Reshaping a minibinder against an HTH LuxR-type domain protein

The starting design is a 76-residue minibinder that lays two helices and a strand against its target, an HTH LuxR-type domain-containing protein from a Planctomycetota bacterium. All structures and binding effects here are computed, and however believable, none has been measured.

Target: MSQSPIDLTVSQNEIRLTPPRAVLLNKRQWSYLKKRYHMTPREIQIAQLVCQGLANEEIAKRLKIKNGTVKTHVRNLYRKLWVHNKISMLLRFVEDTNGLLDKSAV

Starting design: GLPPYDEIIIDKEKGRVVKVSSEDVDKLLIRLAKVLVKKGADLRRILQALKAFLPDYEFEVRQKGKYIIIRFRRLN

Structure prediction before any mutation:
Amino acid sequence: MSQSPIDLTVSQNEIRLTPPRAVLLNKRQWSYLKKRYHMTPREIQIAQLVCQGLANEEIAKRLKIKNGTVKTHVRNLYRKLWVHNKISMLLRFVEDTNGLLDKSAV
Amino acid sequence: GLPPYDEIIIDKEKGRVVKVSSEDVDKLLIRLAKVLVKKGADLRRILQALKAFLPDYEFEVRQKGKYIIIRFRRLN
């Protein structure tokens, strides 16, 4: 009469306030991406927040800059990466760095 | 009303999509879900990321053994 492993379900209504953001890329991967795409320090900060799923307004608040400035940086990132939305930006970064993780596997 | 739910099933151990409920499912959603599962995020982080990137959808994320099951539909 024992159960199989317990099924786990999470619904949208169970999302907690300010949980830890998803960290999909590590420091080595960001260093590689900065060089590959010639990202400025500000562009790196914005790209990291985009990869955490933050909207432009939230990025602006986090970095204490104007929303218009964030939009300009995001547009420049789109151009450098040849993408047109934030999901594609994240996917490009992940795919570009897929082979760079072997040192942390241990 | 609301449209019916769509579904994606991902084999967490092989890191591959094993089922997509229809051809009309957004390919970016499928790729994002696959990345989130492959990066080893727990169910709450997967749900949080999906909601953050796709706020016009509602999501439910389940794990059954090695399978991650993501059900979703567009909100009005």
């Amino acid at each position: 009469m024992s159960q199989s492993p317990i099924d786990l379900t999470v619904s949208q209504n169970e999302i907690r306030l300010t949980p830890p953001r998803a960290v999909l890329l590590n420091k080595r991967q960001w260093s590689y991406l900065k060089k590959r795409y010639h990202m400025t320090p500000r562009e790196i900060q914005i790209a990291q927040l985009v990869c955490q799923g933050l909207a432009n307004e939230e990025i602006a608040k986090r970095l204490k800059i104007k929303n218009g400035t964030v939009k300009t940086h995001v547009r420049n990132l789109y151009r450098k990466l040849w993408v047109h939305n934030k999901i594609s930006m994240l996917l490009r970064f992940v795919e570009d760095t897929n082979g760079l993780l072997d040192k942390s596997a241990v | 009303g609301l449209p019916p739910y769509d579904e994606i099933i991902i084999d967490k151990e092989k890191g591959r999509v094993v089922k997509v409920s229809s051809e009309d499912v957004d390919k970016l959603l499928i790729r994002l879900a696959k990345v989130l599962v492959k990066k080893g995020a727990d169910l709450r982080r997967i749900l949080q990321a999906l909601k953050a990137f796709l706020p016009d959808y509602e999501f439910e994320v389940r794990q059954k053994g090695k399978y991650i099951i993501i059900r979703f539909r567009r909100l009005n």

The binder's first helix covers target Leu24, Ile87, Leu91 and Val94. Its second helix reaches from target Leu8 and Val10 to the patch around Cys51 and Leu90, while its third strand pairs with the target's strand at Leu8 and Val10. Each mutant is made from, and compared with, the best design so far, called the template.

1. Problem: Binder Leu43 packs against target Leu8 and Val10, Phe59's backbone hydrogen-bonds to target Gln12, and Arg62 rests on target Thr9. What do Leu43Phe, Phe59Met and Arg62Val do to predicted affinity?

Solution: They reduce it sharply, and no reliable pose emerges. The larger ring at 43 may crowd the target's strand, but the substitutions cannot be judged separately.

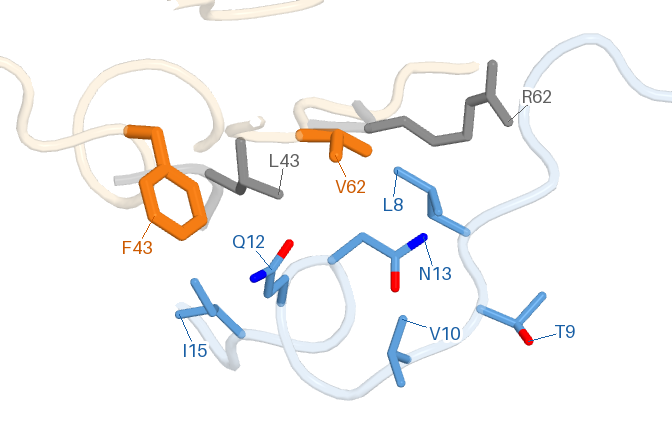
Leu43Phe and Arg62Val near target Leu8, Thr9 and Val10, with old side chains gray, new ones orange and target residues blue. Throughout, dashed lines are the polar contacts of just the one model drawn; the discussion ignores those that don't recur across predictions.

2. Problem: Binder Leu28 touches target Ile87, and Lys64 touches target Asp7. Is the Leu28Lys, Lys64Asn mutant a better predicted binder than the template?

Solution: No, it is far poorer, with no trustworthy placement. It plausibly suffers from putting a charge against hydrophobic Ile87 while removing one beside acidic Asp7.

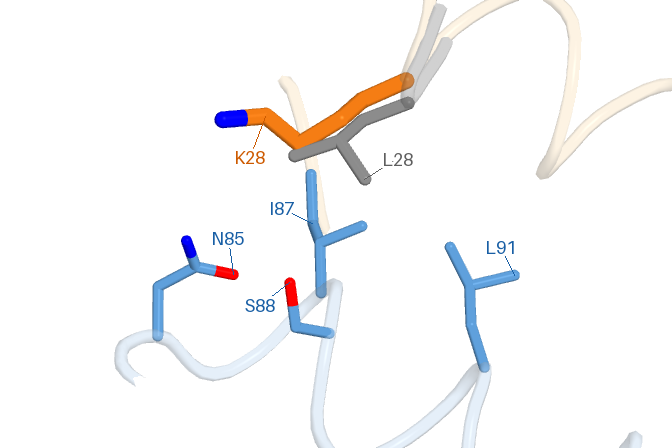
Leu28Lys beside target Ile87 and Leu91.

3. Problem: Binder Ala41, in a loop, has no stable target contact, and Gln63 pairs backbone to backbone with target Leu8. How do Ala41Leu and Gln63Arg change modelled binding?

Solution: They boost it, and this mutant becomes the template. Leu41 reaches target Ala22 and Arg63 keeps the backbone bond, although Phe53 loses touch with target Lys86. The added hydrophobic packing is a likely reason, but neither substitution is tested alone.

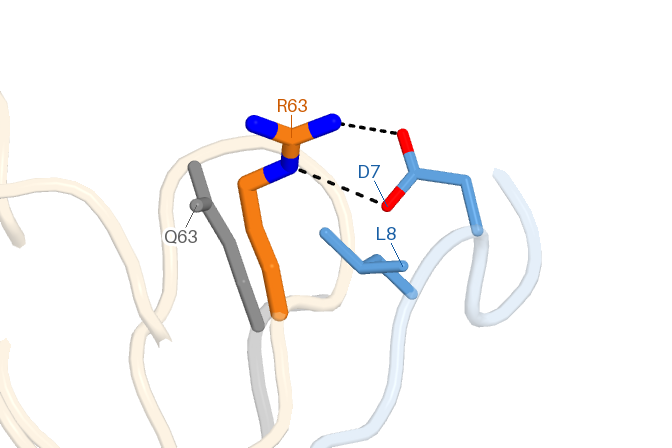
Gln63Arg beside target Asp7 and Leu8.

4. Problem: Binder Tyr57 grazes target Gln12, to which Phe59's backbone bonds. Do Tyr57Asp and Phe59Val make a better or a worse predicted binder?

Solution: A much worse one, whose position is uncertain. Valine can make the same backbone bond, so the lost aromatic rings may have been supporting the binder's own fold.

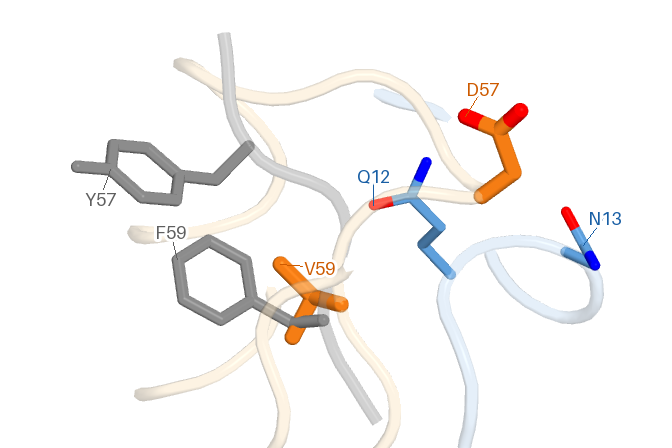
Tyr57Asp and Phe59Val overlaid on the template's pose, near target Gln12 and Asn13.

5. Problem: Binder Leu28 meets target Ile87, Leu36 meets target Leu24, and Phe53 nestles among target Cys51, Gly53, Ile87 and Leu90. What happens to predicted affinity with Leu28Phe, Leu36Thr and Phe53Met?

Solution: It falls steeply, leaving no dependable pose. Reshaping so much of the hydrophobic face at once probably spoils its fit.

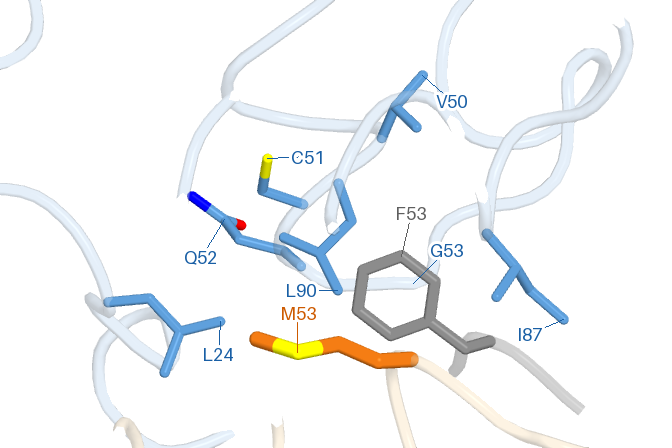
Phe53Met among target Cys51, Gly53, Ile87 and Leu90.

6. Problem: Binder Gln48 brushes target Ile15, Thr18 and Pro20, and Arg62 lies on target Thr9. Is the Gln48Glu, Arg62Ser mutant expected to outperform the template?

Solution: No, they are on par, so the template stays. Glu48 packs against target Pro19. Ser62 touches target Ile6 and Thr9 and hydrogen-bonds to the latter, and Gly65's backbone bonds to target Asp7. These additions bring no net gain, suggesting that both positions are fairly permissive.

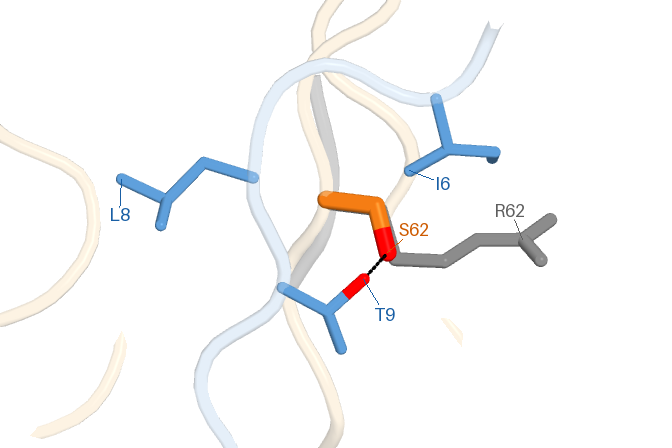
Arg62Ser beside target Ile6, Leu8 and Thr9.

7. Problem: Binder Leu32 and Phe53 both press on target Ile87, and Phe59 bonds to target Gln12. How do Leu32Ile, Phe53Ile and Phe59Ala change computed binding?

Solution: They erode it severely, and the binder finds no convincing position. Isoleucine branches near the backbone and may not fill the space a phenyl ring does, while alanine could leave a cavity at 59.

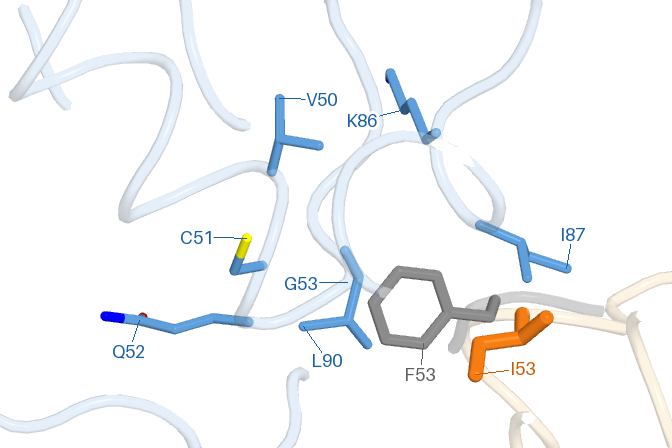
Phe53Ile overlaid on the template's pose, near target Cys51, Ile87 and Leu90.

8. Problem: Binder Leu36 contacts target Leu24, Leu47 contacts target Val10, Ser11 and Ile15, and Arg62 contacts target Thr9. Is the binder predicted to be better or worse with Leu36Trp, Leu47Val and Arg62Thr?

Solution: Far worse, with no credible pose. Since position 62 accepts serine, suspicion falls more on the bulky tryptophan and the shortened side chain at 47.

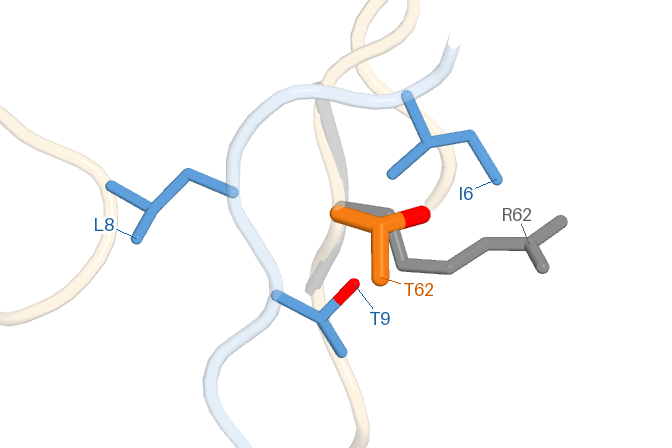
Arg62Thr overlaid on the template's pose, near target Ile6, Leu8 and Thr9.

9. Problem: Binder Leu43 sits against target Leu8, Arg62 against target Thr9, and Leu75 has no lasting contact. What do Leu43Phe, Arg62Ile and Leu75Ile do to predicted affinity?

Solution: They lower it greatly, and the placement is unreliable. As in mutant 1, phenylalanine at 43 accompanies a beta-branched residue at 62, so either could be responsible.

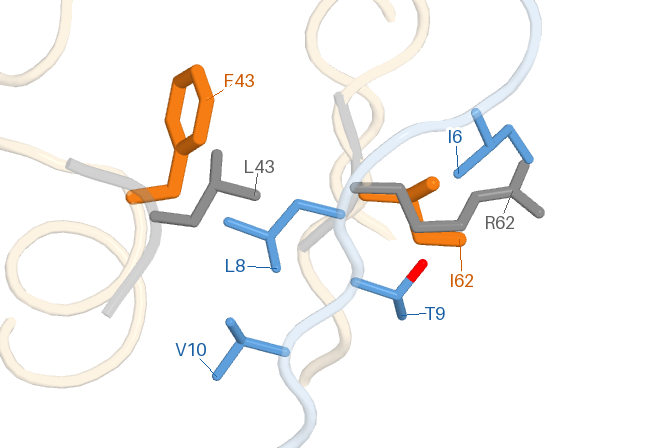
Leu43Phe and Arg62Ile overlaid on the template's pose, near target Leu8, Thr9 and Val10.

10. Problem: Binder Phe59 bonds to target Gln12, Glu60 leans on target Thr9, and Lys64 now has no steady partner. Does the Phe59Ser, Glu60Leu, Lys64Thr mutant beat the template in prediction?

Solution: No, it is poorer. The pose shifts, and none of the new residues holds the target. Leu28 and Val35 gain target Leu91, but Leu43 loses target Leu8 and Leu47 loses target Ser11. The grip on the target's strand appears to loosen.

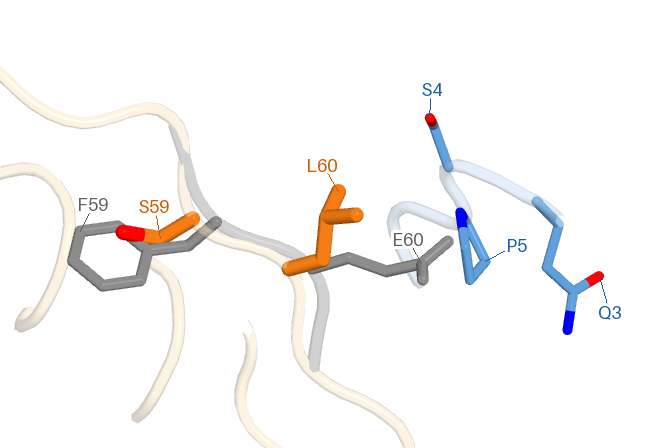
Phe59Ser and Glu60Leu, with the template overlaid on the new pose, near target Gln3, Ser4 and Pro5.

11. Problem: Binder Phe53 packs among target Cys51, Gly53, Ile87 and Leu90, and Glu58 against target Gln12. How do Phe53Tyr and Glu58Gln affect modelled binding?

Solution: They weaken it greatly. Tyr53 hydrogen-bonds to the backbone of target Val50 but gives up Cys51, and Gln58 only skims target Gln12. Leu32 loses target Ile87, while Val35 gains target Leu91. Accommodating the hydroxyl may cost more packing than its bond repays, though Glu58Gln could contribute.

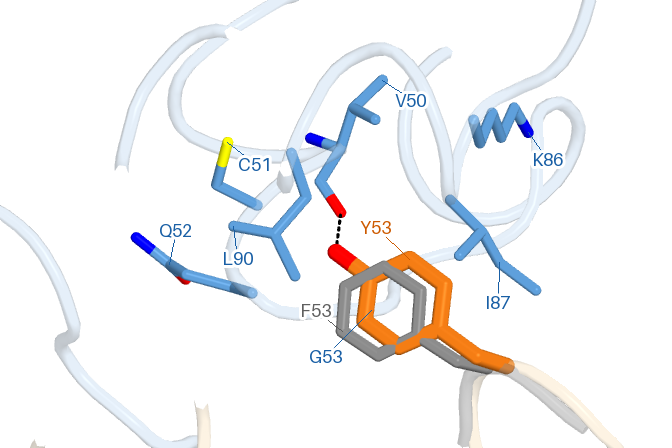
Phe53Tyr among target Val50, Cys51, Ile87 and Leu90.

12. Problem: Binder Phe59 bonds to target Gln12, and Arg62 touches target Thr9. Do Phe59Asn and Arg62Phe yield a better or a worse predicted binder?

Solution: A worse one. Neither new residue keeps a stable contact, Leu54 leaves target Ile87 and Glu60 leaves target Thr9, although Leu28 and Val35 gain target Leu91. Every mutant replacing Phe59 so far has lost ground, which suggests that its ring helps position the strand.

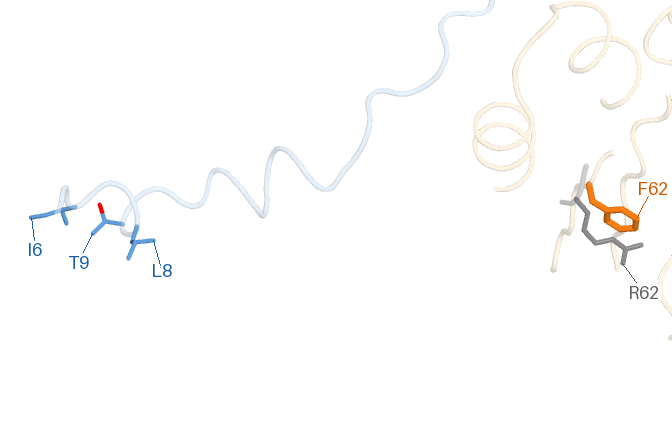
Arg62Phe near target Ile6, Leu8 and Thr9.

13. Problem: On the second helix, binder Arg45 grazes target Arg21 and Ala22, Gln48 grazes target Ile15, Thr18 and Pro20, and Ala49 grazes target Pro20. What do Arg45Glu, Gln48Glu and Ala49Met do to predicted affinity?

Solution: They raise it, and this mutant becomes the template. Met49 packs against target Ala22, Leu24 and Gln52, while Glu48 brushes target Pro19 and Pro20 and Glu45 makes no steady contact. Val35, Lys39 and Phe53 gain target Leu91, Val94 and Lys86, respectively. Methionine probably fills vacant space, though removing a positive charge near target Arg21 may also help.

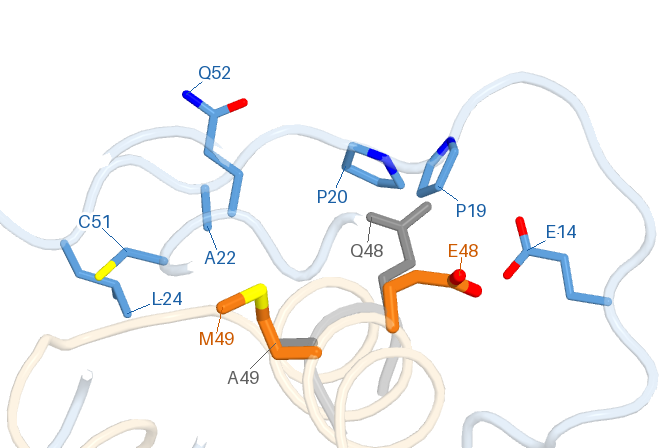
Gln48Glu and Ala49Met near target Pro19, Pro20, Ala22, Leu24 and Gln52.

14. Problem: Binder Lys39 hydrogen-bonds to the backbone of target Leu24 and packs against that residue and Val94, while Leu41 covers target Ala22 and Leu24. Is the Lys39Asn, Leu41Asp mutant a better predicted binder?

Solution: No, it is much poorer. Asn39 retains only the packing on target Leu24, and Asp41 has no stable contact. Short polar side chains seem ill suited to this hydrophobic patch.

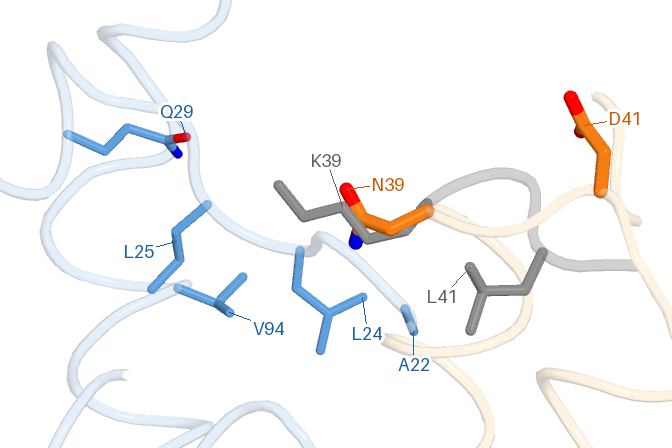
Lys39Asn and Leu41Asp near target Ala22, Leu24 and Val94.

15. Problem: Binder Leu32 touches target Ile87, Lys39 bonds to target Leu24, and Arg62 now lacks a steady contact. How do Leu32Tyr, Lys39Tyr and Arg62Tyr change computed binding?

Solution: They erode it badly, and the pose shifts. Tyr32 adds target Leu90 and Tyr39 adds target Leu101, but the hydrogen bond disappears, and Tyr62 stays unengaged. The rings may push the helix out of place.

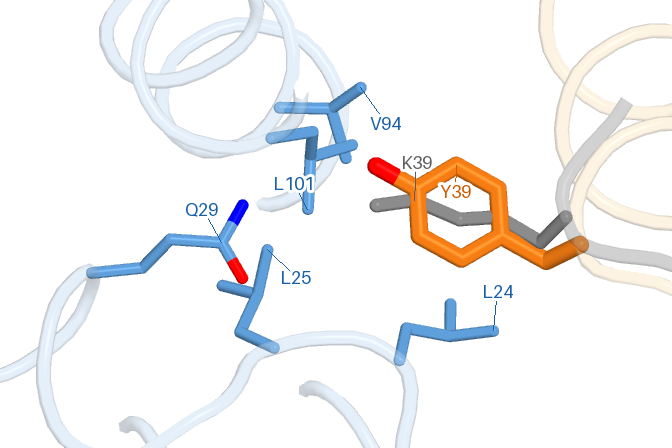
Lys39Tyr near target Leu24, Val94 and Leu101.

16. Problem: Binder Leu32 meets target Ile87, Leu47 meets target Val10 and Gln12, and Arg63 no longer holds the target steadily. Do Leu32Val, Leu47Val and Arg63Met make the predicted binder better or worse?

Solution: Worse. Val32 touches target Ile87 and Leu91, but Val35 loses target Leu91, and neither Val47 nor Met63 has a lasting contact. Valine at 47 is probably too short to reach the target's strand.

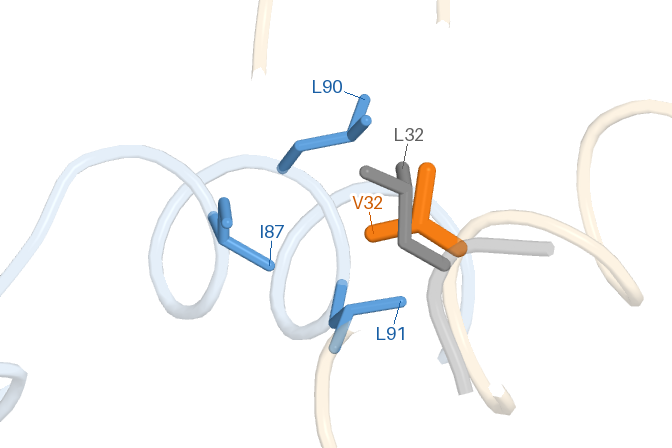
Leu32Val beside target Ile87, Leu90 and Leu91.

17. Problem: Binder Glu58 just brushes target Gln12, and Arg62 has no steady partner. What do Glu58Arg and Arg62Leu do to expected affinity?

Solution: They leave it about the same, and the template stays. Arg58 still only brushes target Gln12, while Leu62 packs against target Ile6 and Thr9. As in mutant 6, added contact here brings no net benefit, perhaps because the site is peripheral.

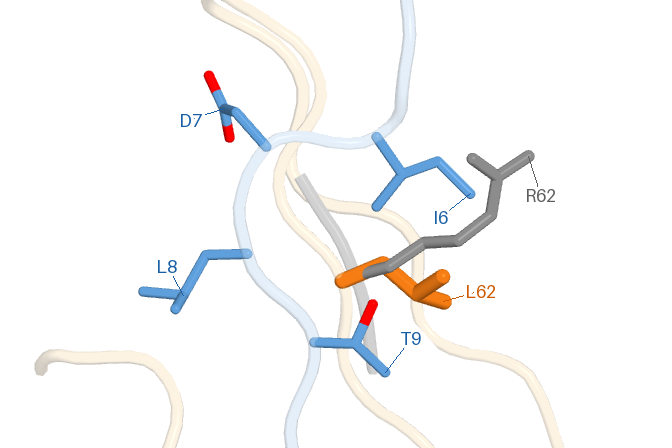
Arg62Leu beside target Ile6 and Thr9.

18. Problem: Binder Leu32 packs against target Ile87, Leu43 against target Leu8, and Arg44 lightly touches target Val10. Is the Leu32Trp, Leu43Lys, Arg44Met mutant predicted to surpass the template?

Solution: No, it is far poorer. The pose moves, with Trp32 reaching target Ile87 and Leu90 while Lys43 and Met44 make no stable contact. Extra bulk at 32 and a charge at hydrophobic 43 are both plausible causes.

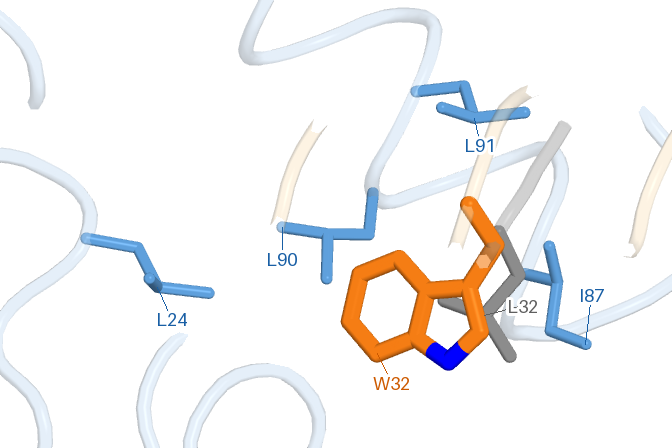
Leu32Trp among target Leu24, Ile87, Leu90 and Leu91.

The best design overall is mutant 13, carrying Ala41Leu, Arg45Glu, Gln48Glu, Ala49Met and Gln63Arg. It is predicted to bind far better than the start, and its interface is modelled with confidence.

Final design: GLPPYDEIIIDKEKGRVVKVSSEDVDKLLIRLAKVLVKKGLDLREILEMLKAFLPDYEFEVRRKGKYIIIRFRRLN

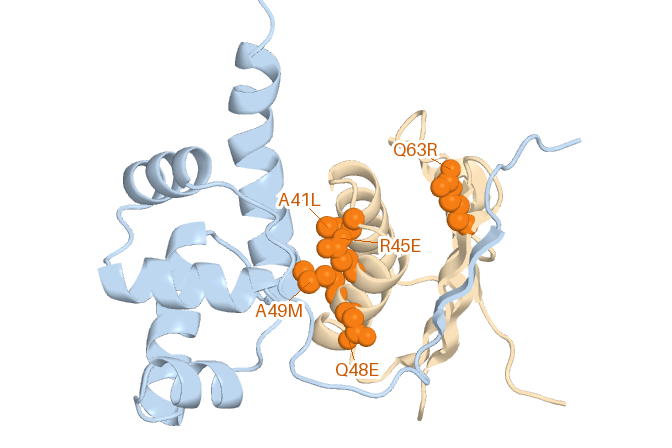
The whole final complex, with the target pale blue, the binder pale orange and side chains that differ from the start as orange spheres.

The predictions favor a closely fitted hydrophobic face, though substitutions always came in groups, so single-position preferences are inferences. Target Ile87, Leu90 and Leu91 are best served by binder Phe53 and the aliphatic Leu28, Leu32, Val35 and Leu54. The patch at target Ala22 and Leu24 favors Leu36, longer nonpolar side chains such as Leu41 and Met49, and Lys39 with its bond to the target's backbone. Along the target's strand, the models prefer leucine at binder 43 and 47 and phenylalanine at 59, while 48, 58 and 62 tolerate some variation. They disfavor charges at 28, 41 and 43, large aromatics at 32, 36 and 43, shortening Leu47, and replacing Lys39, Phe53 or Phe59, even when the replacement offers a new contact.